The target is Gp51, with this sequence: MSILHSAILDHEQKLIVKDSLIMYVCQLQKQYFRDGGITFKEYETKMKQIEEIAENLNLKDLYKHT

The starting binder is a nanobody, numbered sequentially along its chain: EVQLVESGGGVVQPGRSLRLSCAASGFTLKDDLMHWVRQAPGKGLEWIGYILRLLPPVYNPSLKSLVTISRDDSTNTLYLQMNSLRAEDTAIYYCAKADDDTTGRKILEALAYWGKGTLVTVSS

All structures and changes in binding described here are computed predictions, with nothing measured in the lab.

## Step 1: Positions 53, 55 and 99

The binder gets R to K at position 53, L to I at position 55 and D to G at position 99. It is predicted to bind about as well as the starting design, which remains the reference, the best design so far.

In the reference's CDR2 loop, R53 forms a salt bridge with target E55, and L55 nestles against target V25, M47, E51 and L62. D99, in CDR3, only grazes target K41. The variant docks differently, with no edited residue in steady contact, so the tie says little about the original site.

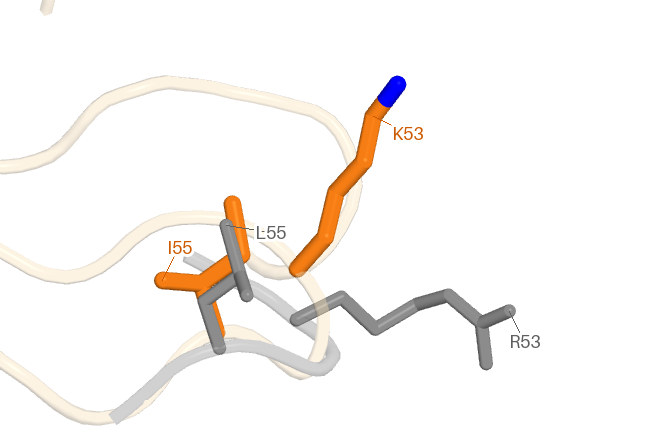
L to I at position 55 and R to K at position 53, with the old binder laid onto the new pose, old side chains gray, new ones orange and no target residue (otherwise blue) close enough to draw. Dashes in these pictures mark polar contacts in a single prediction; a bond that most other predictions lack is treated as absent in the text.

## Step 2: Position 104

G to S at position 104 is computed to be unfavorable. This CDR3 glycine brushes target T39, F40 and K41, and with serine the binder cannot be placed reliably. The loop may need glycine's small size or backbone freedom.

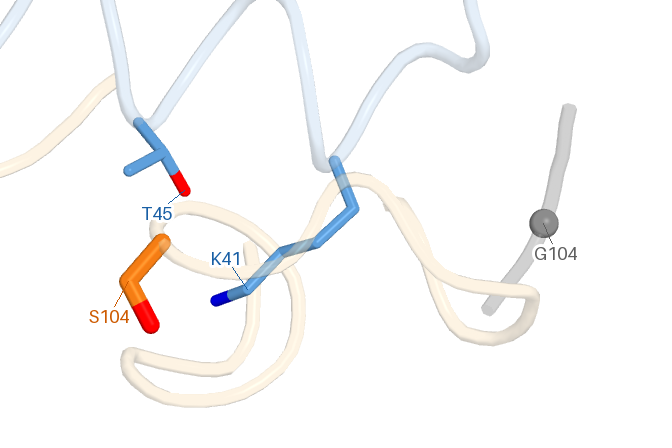
G to S at position 104, overlaid on the reference pose near target K41 and T45.

## Step 3: Position 52

With L to W at position 52, the design is predicted to bind worse. The CDR2 leucine rests against target M47 and E51. The variant's pose is uncertain, but tryptophan's double ring may be too bulky so close to the target helix.

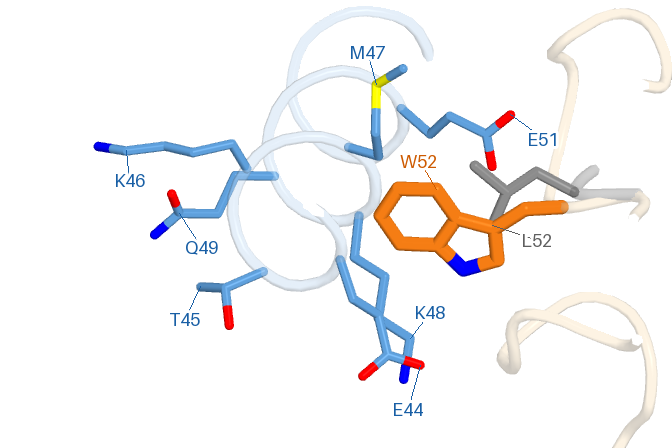
L to W at position 52, overlaid on the reference pose near target M47, K48 and E51.

## Step 4: Positions 50, 56 and 107

This step combines Y to D at position 50, P to E at position 56 and I to L at position 107. It comes out behind in the prediction.

Binder Y50 lies against target F33 and Y43, hydrogen bonding to the latter. Binder P56 touches target Y63, and binder I107 meets target Y32, F33 and F40. No dependable pose emerges for the variant. Two new acids facing aromatic rings are a plausible cause, though no edit is isolated.

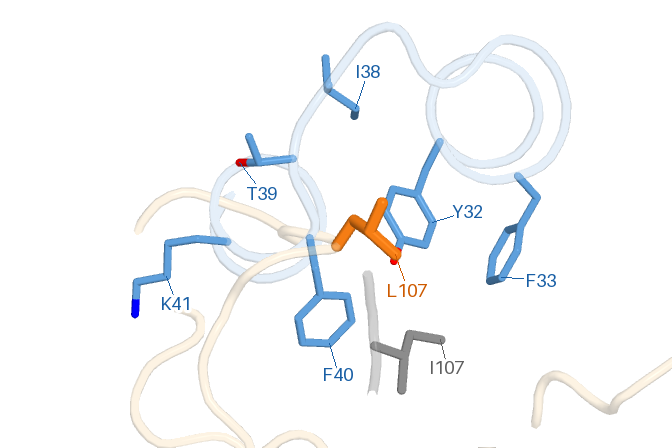
I to L at position 107, overlaid on the reference pose near target Y32, F33 and F40.

## Step 5: Position 33

L to Y at position 33 is expected to give a weaker binder. This CDR1 leucine sits on target F40 and E44. Tyrosine leaves the docking unresolved, perhaps because its rigid ring fits that space poorly.

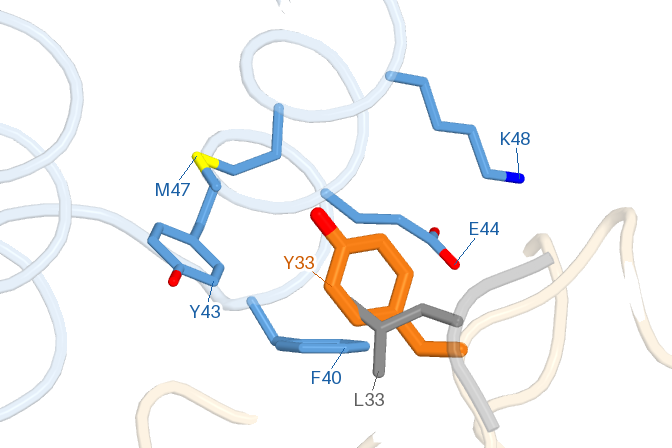
L to Y at position 33, with target F40, Y43, E44 and M47.

## Step 6: Position 55

L to D at position 55 leaves predicted binding essentially unchanged, and the reference stays. The leucine's contacts with target V25, M47, E51 and L62 disappear as the binder adopts another pose, where the aspartate has no lasting partner. The tie therefore does not show that this largely nonpolar patch accepts a charge.

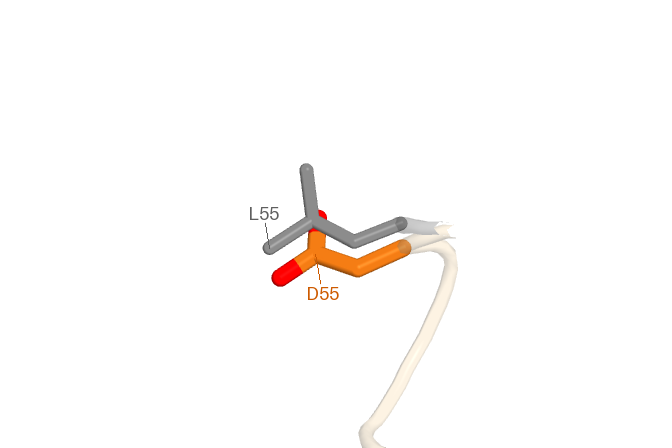
L to D at position 55, with the old binder laid onto the new pose and no target residue close enough to draw.

## Step 7: Positions 32, 56 and 99

The edits are D to E at position 32, P to S at position 56 and D to G at position 99. The prediction is roughly level, and none is kept.

Binder D32 has mixed surroundings, pairing with target K48 while lying near the like charge of target E44. The variant docks differently, losing that salt bridge and binder P56's contact with target Y63. None of the new residues holds on to the target, so their contacts do not explain the tie.

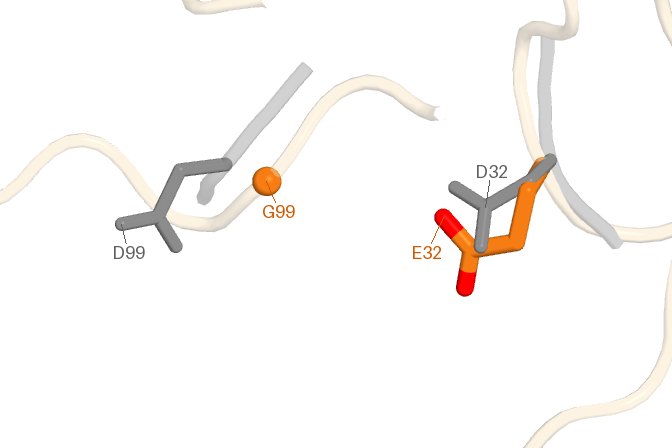
D to E at position 32 and D to G at position 99, with the old binder laid onto the new pose and no target residue in range.

## Step 8: Positions 31, 52 and 54

Together, D to I at position 31, L to I at position 52 and L to F at position 54 are computed to be unfavorable. Binder D31 only skims target K48, but both leucines press on target E51. The variant has no trustworthy pose. Reshaping CDR2 around that glutamate may be the cost, although the edits cannot be separated.

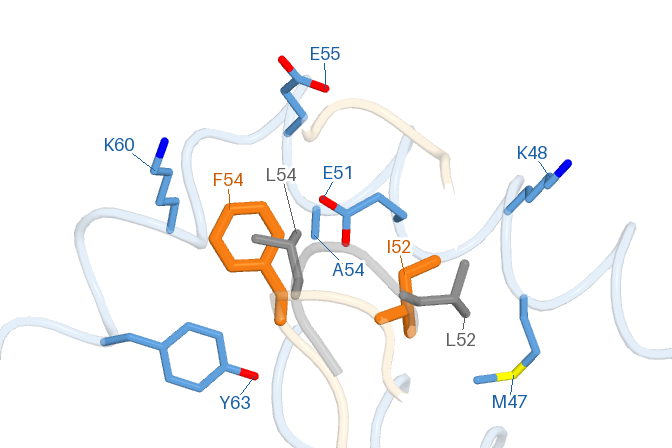
L to F at position 54 and L to I at position 52, with target M47, E51, A54 and E55.

## Step 9: Positions 33, 53 and 58

Next come L to M at position 33, R to K at position 53 and V to F at position 58. The design is predicted to bind better and becomes the reference, carrying all three edits forward.

Binder M33 keeps target F40 and E44 and also reaches M47. Binder K53 preserves the salt bridge to target E55, while binder F58 adds target Q29 to its contact with F33. Nearby, binder L54 gains target K60, though binder L55 and P56 let go of target L62 and Y63, respectively. A flexible methionine and a larger ring plausibly cover the helices more fully, but the credit belongs to the set.

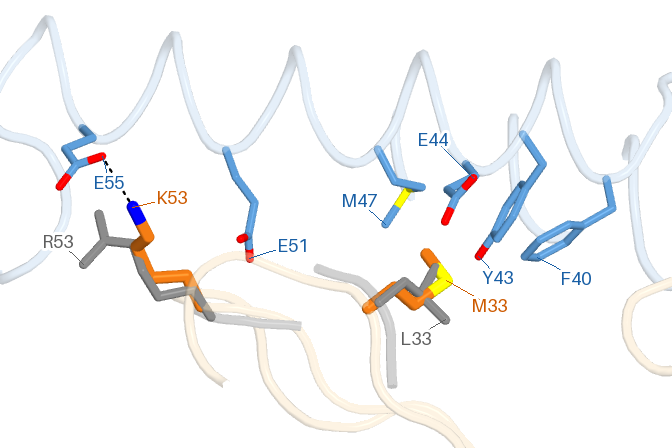
L to M at position 33 and R to K at position 53, with target F40, E44, M47, E51 and E55.

## Step 10: Positions 32, 50 and 105

A variant with D to S at position 32, Y to R at position 50 and R to K at position 105 falls behind the new reference in the prediction.

Binder R105 hydrogen bonds to the target backbone at G36 and F40 and leans on target T39. In the variant's altered pose, S32 and K105 have no stable contacts, and position 50 trades target Y43 for Y63 and K64. The new contacts apparently do not make up for those lost.

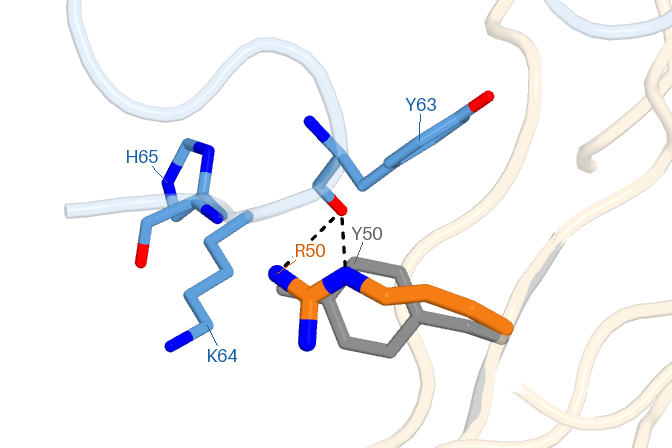
Y to R at position 50, with the old binder laid onto the new pose near target Y63, K64 and H65.

## Step 11: Positions 50, 52 and 107

Y to R at position 50, L to I at position 52 and I to T at position 107 are expected to make a far weaker binder. The original residues cover target Y43, M47 and the aromatic cluster of Y32, F33 and F40. The variant cannot be docked convincingly, possibly because arginine and threonine are too polar for that surface.

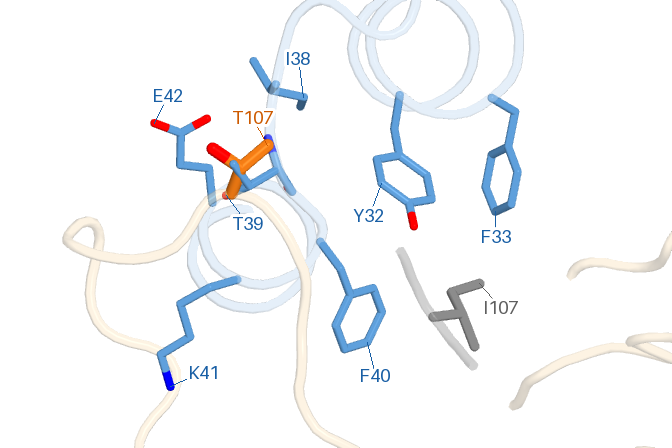
I to T at position 107, overlaid on the reference pose near target Y32, F33 and F40.

## Step 12: Position 99

With D to G at position 99 alone, the design is predicted to bind far worse. Binder D99 has no persistent target contact and the variant's pose is uncertain, so contacts do not explain the drop. Glycine might loosen CDR3, but any effect seems to depend on context, since this edit was part of the ties in steps 1 and 7.

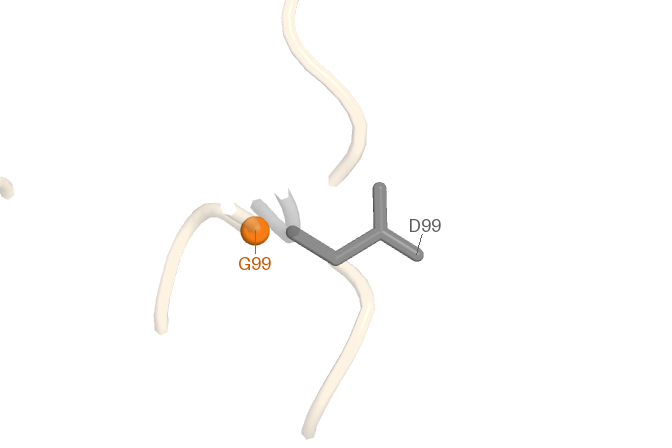
D to G at position 99, overlaid on the reference pose with no target residue close enough to draw.

## Step 13: Position 55

L to R at position 55 is computed to be unfavorable. In this reference, the leucine touches target V25 and Y63, and its backbone hydrogen bonds to target E51. With arginine the pose changes, leaving the side chain just brushing target H65 and T66. A long, charged group probably suits the original patch poorly.

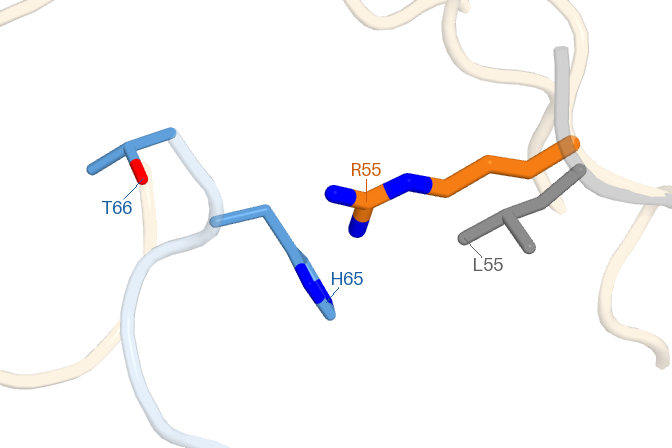
L to R at position 55, with the old binder laid onto the new pose near target H65 and T66.

## Step 14: Position 33

M to Y at position 33 comes out far behind in the prediction. Methionine spans target F40, E44 and M47, whereas tyrosine again yields no reliable pose. Together with step 5, this suggests that the site prefers a pliable nonpolar chain to a broad ring.

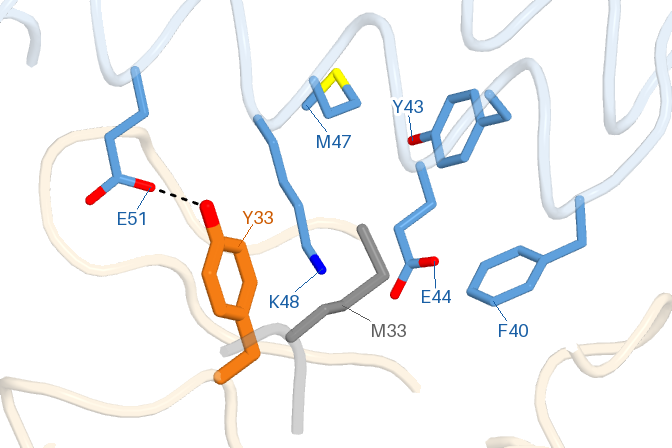
M to Y at position 33, with target F40, Y43, E44 and M47.

## Step 15: Position 55

With L to I at position 55, the design is predicted to bind far better, and it becomes the reference.

Where leucine touched target V25 and Y63, isoleucine fits against V25, M47, E51 and L62, keeping the backbone hydrogen bond to E51. Its neighbors shift too. Binder L54 exchanges target K60 for D61 and gains a backbone-to-backbone hydrogen bond with target L62, while binder P56 recovers target Y63.

Isoleucine branches closer to the backbone, which may help seat the whole loop. The same edit brought no gain in step 1's combination, so the surrounding sequence appears to matter.

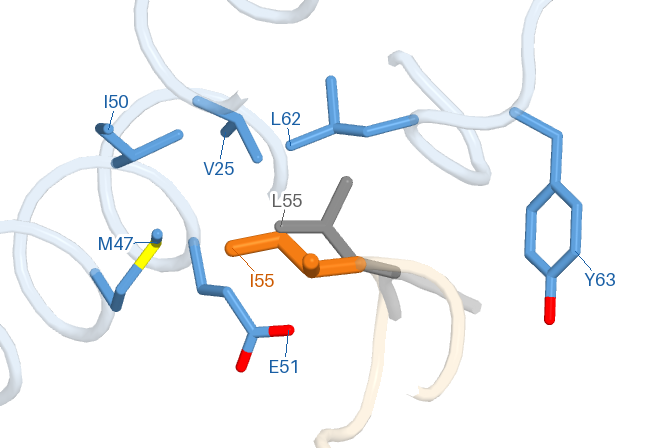
L to I at position 55, with target V25, M47, E51, L62 and Y63.

## Step 16: Positions 33, 55 and 58

M to I at position 33, I to L at position 55 and F to V at position 58 are computed to be strongly unfavorable. This undoes step 15, removes the ring touching target Q29 and F33, and shortens the side chain reaching from position 33 to target M47. Any of these could contribute, and the variant offers no clear pose to inspect.

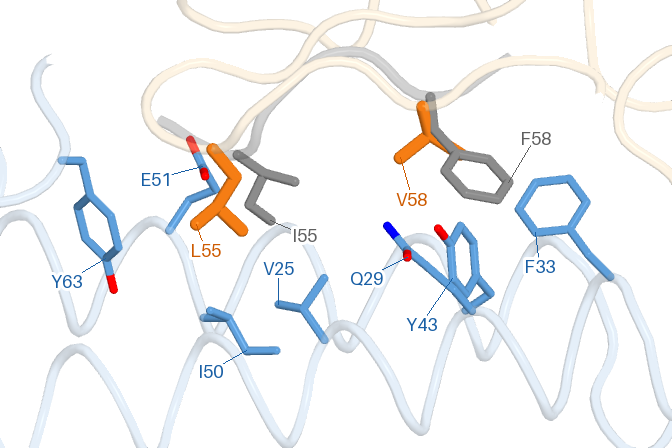
I to L at position 55 and F to V at position 58, with target V25, Q29, F33 and E51.

## Step 17: Position 55

I to K at position 55 is expected to give a much weaker binder. The contacts with target V25, M47, E51 and L62 vanish, and lysine finds no steady replacement in the new pose. All three charged residues tried here change the docking, which suggests that the reference pose depends on a nonpolar side chain.

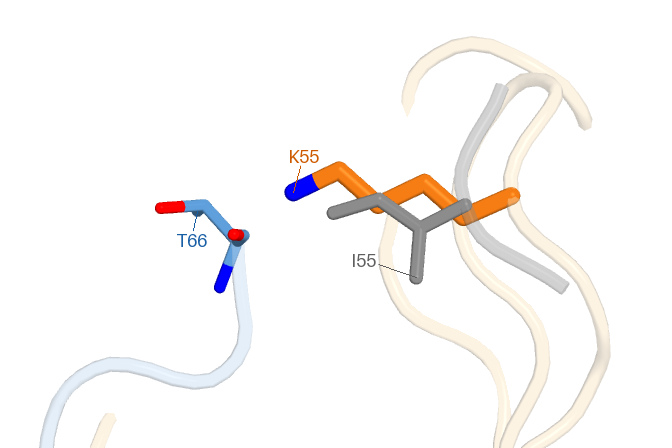
I to K at position 55, with the old binder laid onto the new pose near target T66.

## Step 18: Position 98

A to V at position 98 lands far behind in the prediction. This CDR3 alanine makes only glancing contact with target F40 and E44, and the valine variant cannot be placed with certainty. There may be no room for two extra methyl groups, though such light contacts do not establish that.

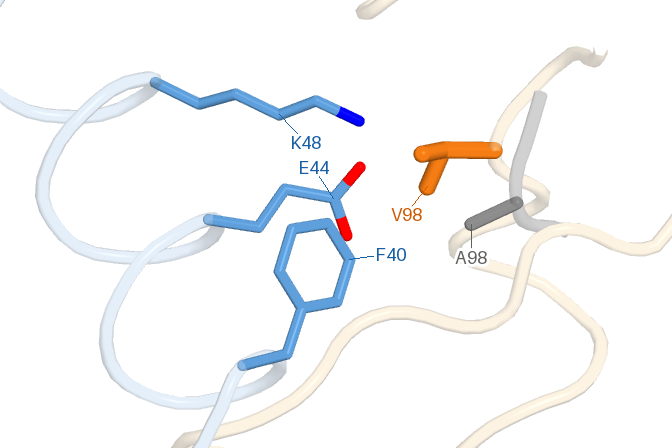
A to V at position 98, overlaid on the reference pose near target F40, E44 and K48.

## Step 19: Positions 50, 52 and 53

With Y to W at position 50, L to Y at position 52 and K to H at position 53, the design is predicted to bind far worse. The reference residues supply a hydrogen bond to target Y43, packing against target M47 and a salt bridge to target E55. The variant's pose is unresolved. Larger rings may crowd the interface, and a mostly neutral histidine is unlikely to replace lysine's charge.

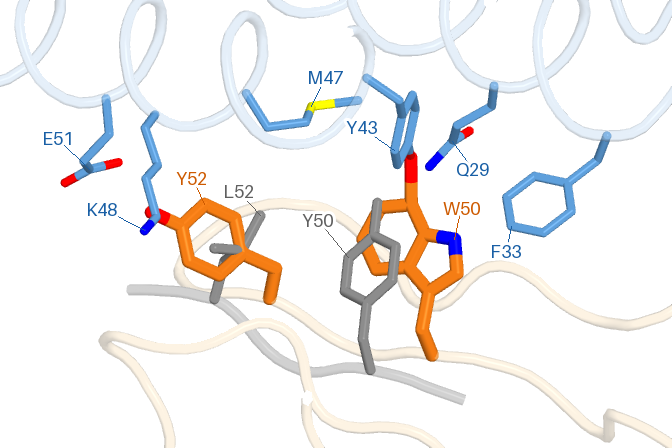
Y to W at position 50 and L to Y at position 52, with target F33, Y43, M47 and E51.

## What Gp51 wants from a binder

The best design comes from step 15 and is predicted to bind far better than the start, with a confidently modelled interface. It carries M33, K53, I55 and F58: EVQLVESGGGVVQPGRSLRLSCAASGFTLKDDMMHWVRQAPGKGLEWIGYILKLIPPFYNPSLKSLVTISRDDSTNTLYLQMNSLRAEDTAIYYCAKADDDTTGRKILEALAYWGKGTLVTVSS

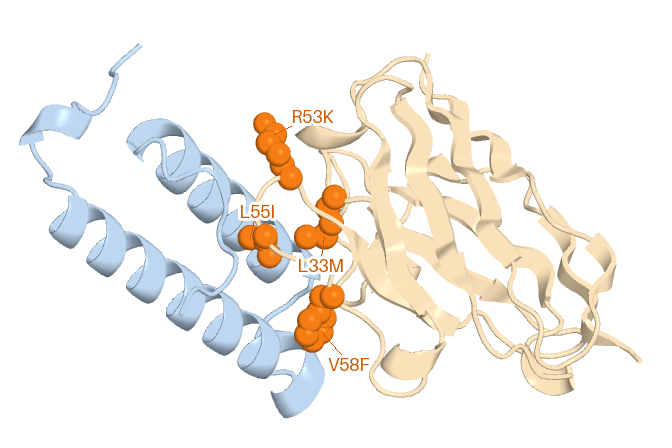
The final complex, with the target pale blue, the binder pale orange and side chains that differ from the start as orange spheres.

The predictions favor well-fitted nonpolar side chains across the target's helices. The clearest case is isoleucine at binder position 55, against target V25, M47 and L62. Methionine at 33 and phenylalanine at 58 extend the packing, although their gain is shared with lysine at 53. Binder Y50 and I107, supported by H35, W47 and A110, cover the aromatic surface of target Y32, F33, F40 and Y43.

The favored pose also has polar anchors. The CDR2 backbone hydrogen bonds to target E51 and L62, a positive charge at binder position 53 meets target E55, binder D32 pairs with target K48, and binder R105 holds the target backbone at G36 and F40. Edits at 32, 50, 53, 105 and 107 come only in combinations, so the case for those side chains rests largely on their modelled contacts.

The predictions argue against tyrosine at binder position 33, tryptophan at 52 and charge at 55, where aspartate only ties and arginine and lysine fall behind. They also favor leaving binder A98, D99 and G104 alone: these residues hardly touch the target, yet a single edit at each is computed to weaken binding.